Side-chain recognition between a minibinder and a thiamine-binding protein domain

The target was a thiamine-binding protein domain-containing protein from Acidimicrobiia, possibly a single domain of it. Its site comprised an exposed strand edge and a neighbouring helix bearing both hydrophobic and charged side chains.

Target sequence: MWRVLARAEFTVEPFTEGRQGPHVQAAIEALAPLSPDIGPFGTAVEGDLDVVLDRAAAGIRAAMEAGATRVAVTMTVTP

Starting minibinder, 76 residues: SRTRRAVARSPEGIERARRALVAAARRSPNLRDPAPSPDRILFRLGEISKELGPGVVFYFLLDPDRARLTVVVERQ

Structure prediction before any mutation:
């Protein structure tokens, strides 16, 4: 029996080099159940498609409520 | 590329985005049946859009050949 896996990459603006604002922290906290990979170009999560979709919606909401001006989430189904 | 954009600030915009996403997902072998999963995220995004207010716009960029969906949320 196979699970459908997905990867989501978040980009949260405004971006300040060397400092995470409250909007970025809010997105990361919403993604915490998926053990996010926080990098210099954004934050990535992987997992079951349905969980990734649920956490992506939560991350968008949390970031925007905490002051983000733009959130981009790119989701790809993985093999 | 075949990227498509839908504005999800209104019930009509959200429904157009839903139909486009479902159609794209059904044509992609790497995405599962879109009825349970994509419908749930679009429903959640609709609720979030109402909470965030009219100054926030949702764009959907679909690339079915790469089984990729980009959601861009922007404060106007």
């Amino acid at each position: 029996m196979w699970r459908v896996l997905a990867r989501a990459e978040f980009t949260v603006e405004p971006f300040t080099e060397g400092r995470q604002g409250p909007h970025v922290q809010a997105a990361i906290e919403a993604l915490a159940p998926l053990s996010p990979d926080i990098g210099p170009f954004g934050t990535a999560v992987e997992g079951d498609l349905d969980v990734v979709l649920d956490r992506a919606a939560a991350g968008i909401r949390a970031a925007m409520e905490a002051g983000a001006t733009r959130v981009a989430v790119t989701m790809t189904v993985t093999p | 590329s075949r990227t498509r954009r839908a504005v999800a600030r209104s019930p009509e915009g959200i429904e157009r985005a839903r139909r486009a996403l479902v159609a794209a997902a059904r044509r992609s072998p790497n995405l599962r049946d879109p009825a349970p999963s994509p419908d749930r995220i679009l429903f959640r995004l609709g609720e979030i859009s109402k909470e965030l207010g009219p100054g926030v716009v949702f764009y959907f960029l679909l690339d079915p050949d790469r089984a990729r969906l980009t959601v861009v949320v922007e404060r106007q």

The binder's third strand paired with the target's backbone from Thr69 to Val77, while its second helix lay along the target helix from Asp50 to Glu65. All structures and binding effects described here were computed, not measured. Each mutant was made from the best binder so far, called the template.

The first mutant combined R40H, I48Y and R66T. Binder Arg40 had formed a salt bridge with target Asp50, Ile48 had rested on target Ala57 and Arg61, and Arg66 had grazed target Thr76. The combination was predicted to be affinity-reducing and was set aside. No reliable pose emerged, and no single mutation could be blamed.

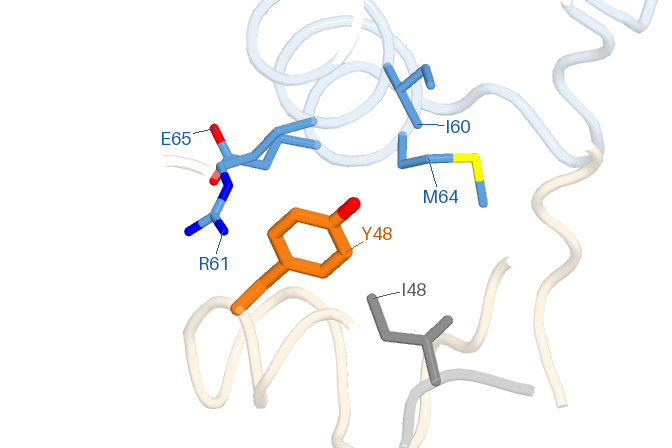
I48Y near target Ile60, Arg61, Met64 and Glu65, with the old binder laid onto the new pose, the old side chain gray, the new orange and target residues blue. Only one of the repeated predictions is pictured each time, with dashes for its possible hydrogen bonds; a bond that most other predictions lack is treated as absent in the text.

L31F enlarged a loop residue that touched target Val77. With this mutation, modelled recognition continued essentially unaltered, and the template stayed. Binder Phe31 made no lasting contact, suggesting that the leucine's contact had contributed little.

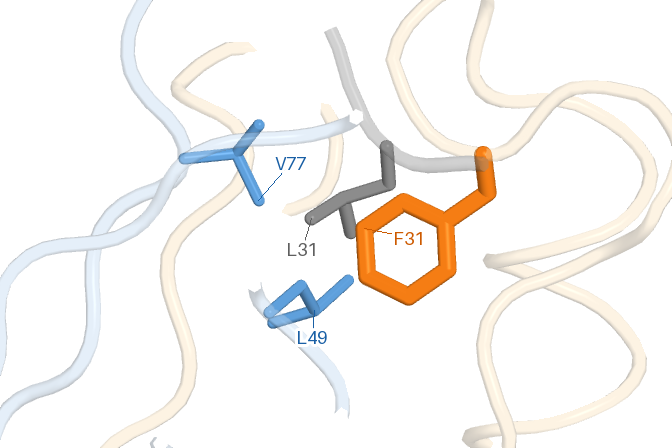
L31F beside target Leu49 and Val77.

I41M, I48K and R75I came together. The binder's Ile41 had touched target Leu53 and Met75, its Ile48 had met target Ala57 and Arg61, and its Arg75 had hydrogen-bonded to the backbone of target Met64 and Thr69. Against the template, the set greatly lowered predicted affinity. The pose was uncertain, although lysine near target Arg61 and the loss of arginine's side-chain hydrogen bond were plausible costs.

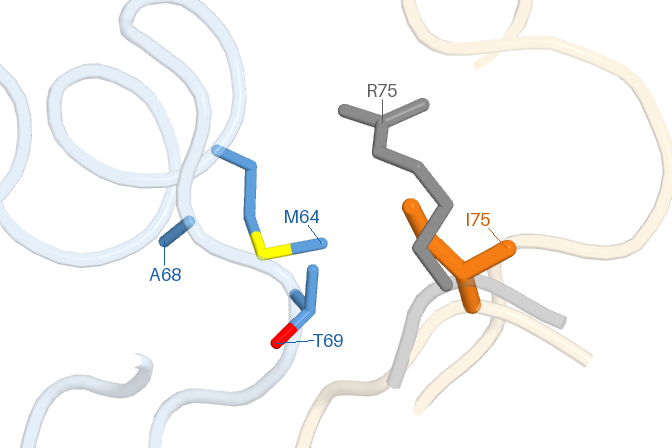
R75I with target Met64, Ala68 and Thr69.

R44E reversed the charge of a helix residue paired with target Asp54. In the computed complex, this was a strongly affinity-enhancing change, and the mutant became the template. Binder Glu44 lay against target Ala57 and bridged to target Arg61, while binder Arg40 took up target Asp54 and binder Val72 reached target Ala72. The rearranged charge pairs may have seated this version of the helix better.

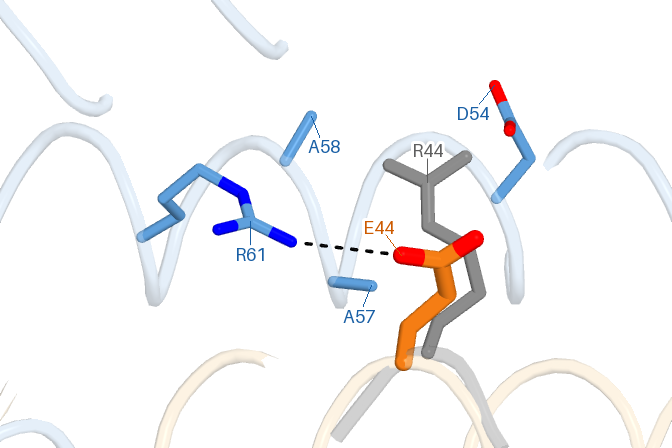
R44E among target Asp54, Ala57, Ala58 and Arg61.

S37A, T70R and V71L spanned helix and strand. Binder Ser37 had touched target Leu49, Asp50 and Leu53, binder Thr70 had hydrogen-bonded to target Thr74, and binder Val71 had paired with the backbone of target Val73. Predicted recognition deteriorated sharply. Both strand bonds survived, but Ala37 scarcely reached the target, and binder Ile41 and Leu69 lost their packing against target Met75. Looser packing was a likely cause, though not traceable to one mutation.

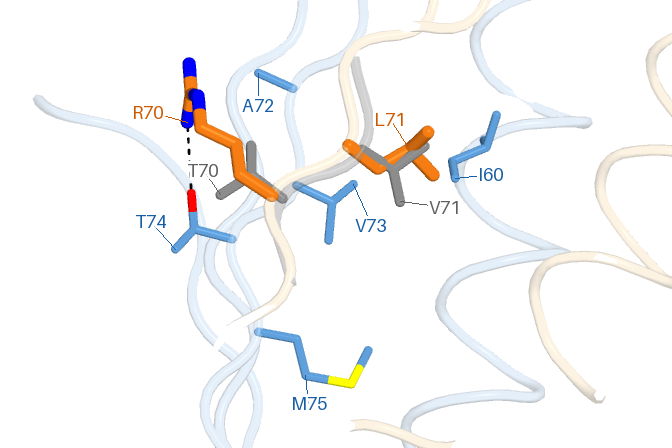
V71L and T70R opposite target Ile60, Ala72, Val73, Thr74 and Met75.

F43R replaced a helix residue with no persistent target contact. It raised predicted affinity above the baseline and was carried forward. The arginine also stayed clear of the target, while binder Ile48 regained target Ala57 and binder Glu44 lost its salt bridge. Arginine may have suited an exposed position better, but the contacts did not explain the gain.

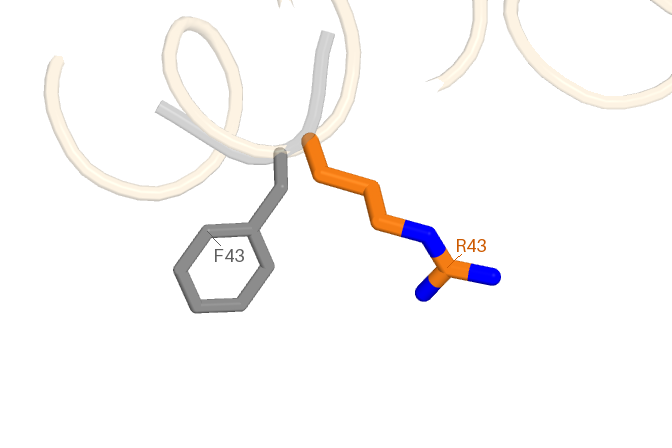
F43R, with no target residue near enough to draw.

I41F placed an aromatic ring where isoleucine had met target Leu53 and Met75. The change was computed to be affinity-reducing. Binder Phe41 kept both partners and added target Ala56 and Ala57, but binder Leu45 left target Ile60. In this template, accommodating the ring may have cost packing elsewhere.

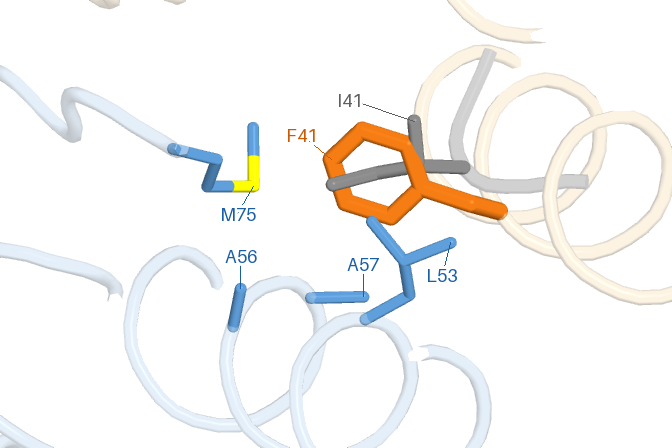
I41F against target Leu53, Ala56, Ala57 and Met75.

E47H altered a helix glutamate that only brushed target Arg61. With histidine there, modelled recognition deteriorated greatly. His47 held no regular target contact, and binder Leu45 and Ala67 lost their packing against target Ile60 and Val77, respectively. The glutamate may have supplied longer-range attraction to the target arginine.

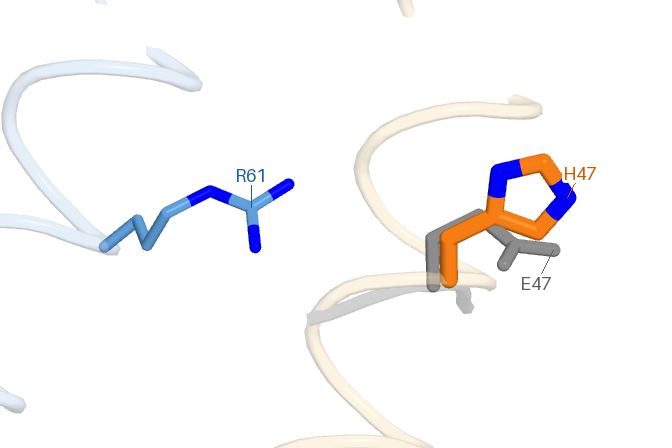
E47H near target Arg61.

V72S shortened a strand residue that lay against target Arg70 and Ala72. Relative to the template, it lowered predicted affinity by a wide margin. Serine hardly reached those residues, and binder Ile41 and Leu45 lost hydrophobic contacts. Valine's branched side chain probably both covered the target surface and favored the strand conformation.

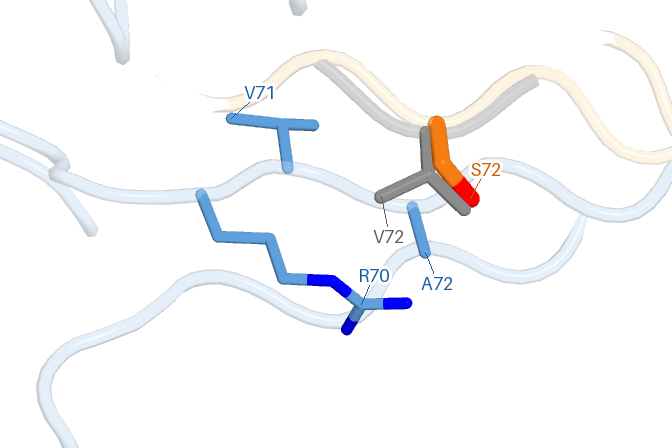
V72S across from target Arg70, Val71 and Ala72.

R40A truncated a helix arginine that, in this template, only skimmed target Asp54. The variant was predicted to be strongly affinity-reducing. Alanine made no stable contact, and binder Ile41 and Leu45 parted from target Met75 and Ile60. Positive charge near target Asp50 and Asp54 may have mattered even without a steady salt bridge.

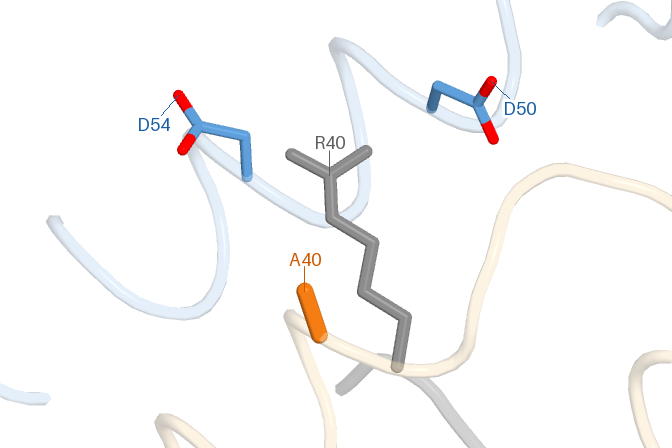
R40A near target Asp50 and Asp54.

A67H enlarged a strand residue that touched target Val77 and bonded to its backbone. Computed recognition continued much as before, so the mutation was not kept. Histidine preserved both interactions, as might be expected where the backbone did most of the work.

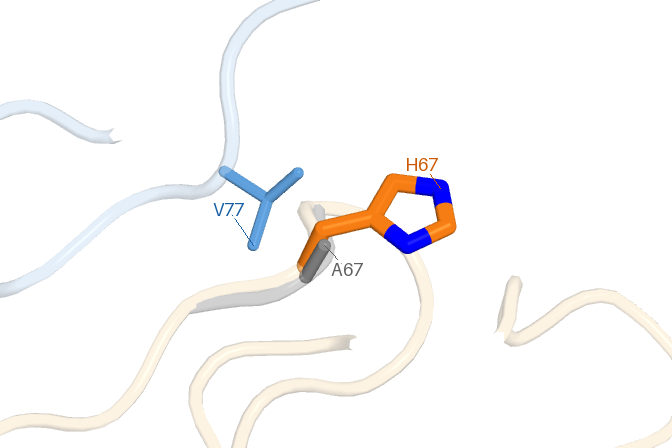
A67H beside target Val77.

V72T exchanged a methyl for a hydroxyl on the valine facing target Arg70 and Ala72. It kept predicted affinity near baseline and was not adopted. Threonine retained both contacts. Since it shares valine's branching at the beta carbon, shape seemed more important here than a wholly nonpolar surface.

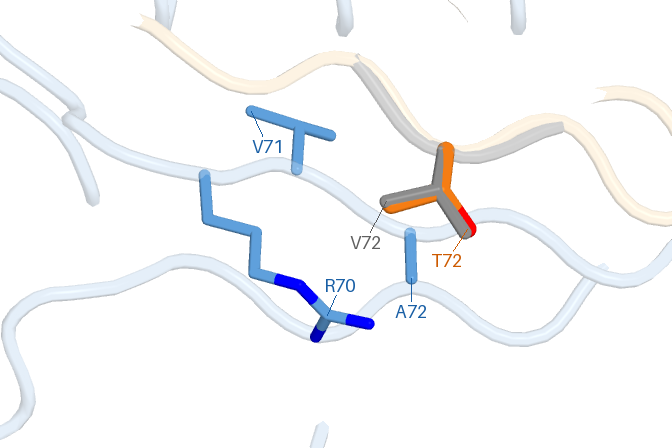
V72T with target Arg70, Val71 and Ala72.

V72L lengthened the same valine over target Arg70 and Ala72. In the modelled complex, this was a strongly affinity-reducing change. Of those partners, leucine kept only the alanine, and binder Ile41 and Leu45 again lost contacts. Together, the substitutions pointed to a need for a compact, beta-branched residue.

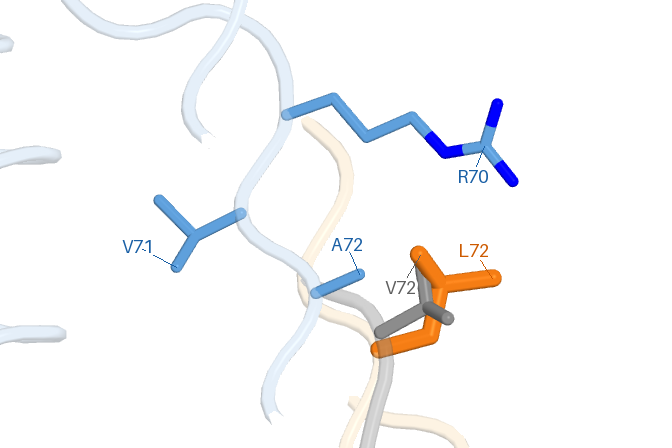
V72L facing target Arg70, Val71 and Ala72.

P34A, I41F and E44R all fell in the second helix. The binder's Pro34 had grazed target Val4, its Ile41 had touched target Leu53 and Met75, and its Glu44 had rested on target Ala57 near the like charge of target Asp54. Predicted recognition improved, and this mutant became the template. Phe41 added target Ala56 and Ala57, Arg44 engaged target Asp54 by salt bridge and hydrogen bond, and Ala34 brushed target Leu49. Binder Ser37 and Arg40 also bonded to target Asp50. Because Phe41 and Arg44 had each been the poorer option earlier, their value apparently depended on the surrounding sequence.

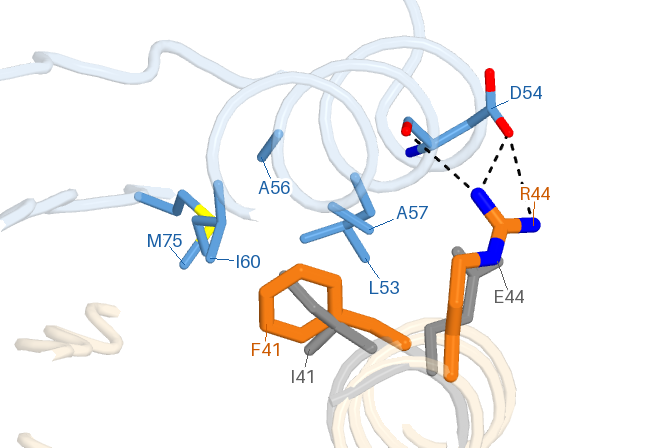
I41F and E44R among target Leu53, Asp54, Ala56, Ala57, Ile60 and Met75.

F41D substituted a carboxylate for the ring lying against target Leu53, Ala56, Ala57 and Met75. With the new template as baseline, it lowered predicted affinity. Aspartate retained only target Leu53 and approached target Asp54, so lost hydrophobic packing and charge repulsion probably both contributed.

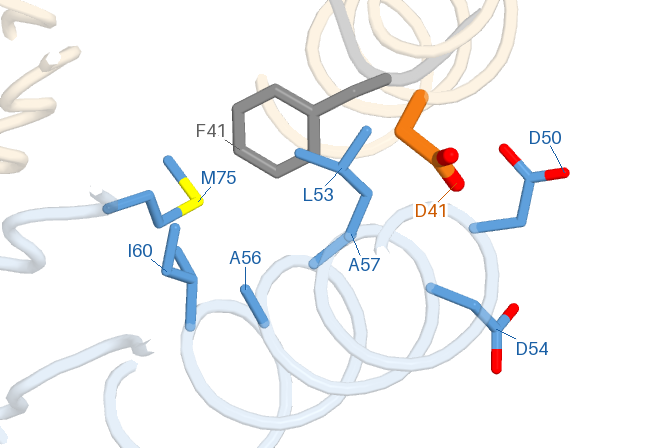
F41D amid target Asp50, Leu53, Asp54, Ala56, Ala57, Ile60 and Met75.

R44E, E51R and T70R redistributed charge. The binder's Arg44 had paired with target Asp54, its Glu51 with target Arg61, and its Thr70 with target Thr74. The set was computed to be roughly affinity-neutral and was not retained. Glu44 lost the bridge, Arg51 gained one to target Glu65 while lying near target Arg61, and binder Arg70 kept the hydrogen bond but approached the target's own Arg70. Gains and losses may have cancelled.

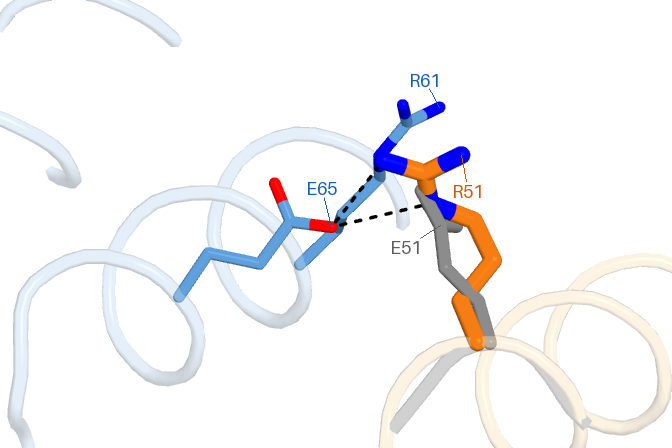
E51R with target Arg61 and Glu65.

F41D was next joined by E74R and R75K. Binder Phe41 had covered the patch around target Leu53, Glu74 had lightly touched target Met64, Thr69 and Arg70, and Arg75 had held target Met64 by packing and a hydrogen bond. Modelled recognition deteriorated severely. Asp41 touched only target Leu53, Arg74 met target Arg70, and Lys75 kept its backbone pairing but released target Met64. The bonds to target Asp50 also vanished, suggesting that both ends of the interface had loosened.

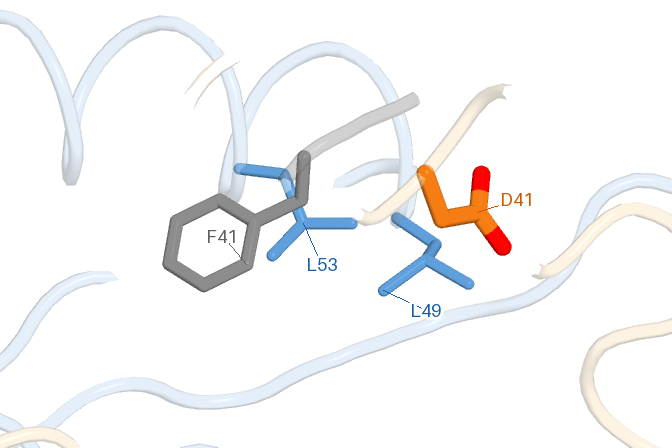
F41D near target Leu49 and Leu53, with the old binder laid onto the new pose.

A34L extended a helix residue that just reached target Leu49. It left predicted affinity about at baseline, and the template stood. Leucine settled against target Val4, Leu49 and Val77, so extra contact at this rim apparently offered little.

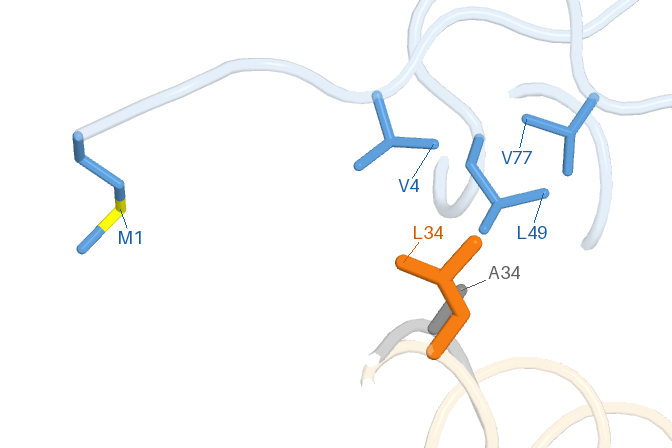
A34L among target Met1, Val4, Leu49 and Val77.

V73H changed a strand valine that lay against target Ile60 and Met64 and paired with the backbone of target Val71. The variant was predicted to be strongly affinity-reducing. Histidine kept these contacts, but binder Arg44 lost its hydrogen bond to target Asp54, and binder Ala67 its packing against target Val77. A larger, polar ring probably fitted poorly on this hydrophobic surface.

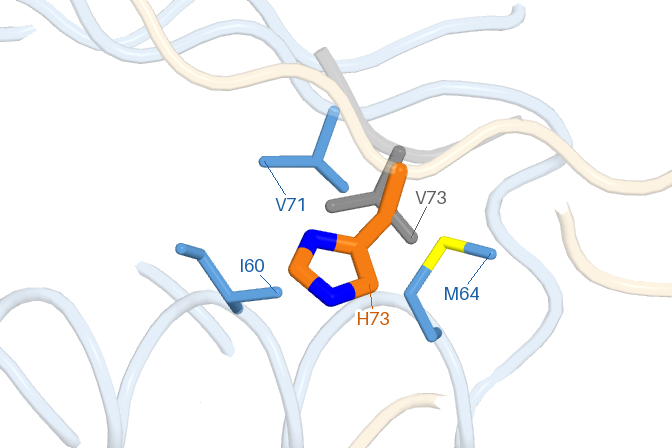
V73H against target Ile60, Met64 and Val71.

The best design overall was the template produced by P34A, I41F and E44R. It differed from the start by P34A, I41F and F43R, position 44 having returned to arginine, and it ranked far above the start in predicted binding, with a confidently modelled interface.

Its sequence: SRTRRAVARSPEGIERARRALVAAARRSPNLRDAAPSPDRFLRRLGEISKELGPGVVFYFLLDPDRARLTVVVERQ

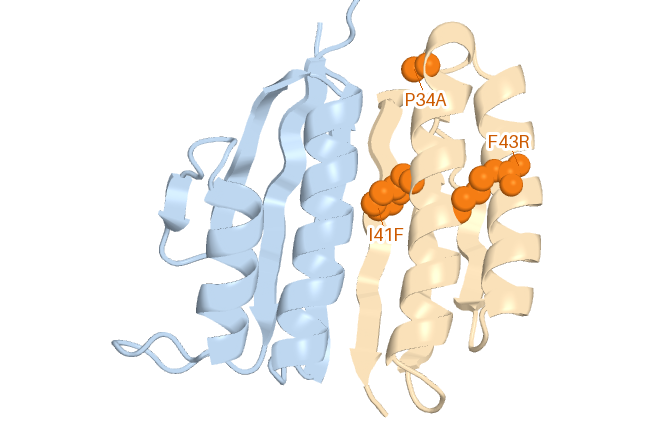
The final complex, with the target pale blue, the binder pale orange and side chains that differ from the start as orange spheres.

The predictions favored a binder that paired its backbone with the target's strand edge through positions 67, 69, 71, 73 and 75. Along that strand they preferred valine or threonine at 72 and valine over histidine at 73, and the best design kept Arg75 against target Met64. On the binder helix they favored a hydrophobic residue at 41 over target Leu53 and Met75, arginine at 40 near the target's aspartates, arginine at 43 and glutamate at 47, with Ile48 and Leu52 continuing the hydrophobic face. The best size at 41 and charge at 44 depended on context. The changes to avoid were aspartate at 41, removal of the charge at 40 or 47, serine or leucine at 72, and a polar ring at 73.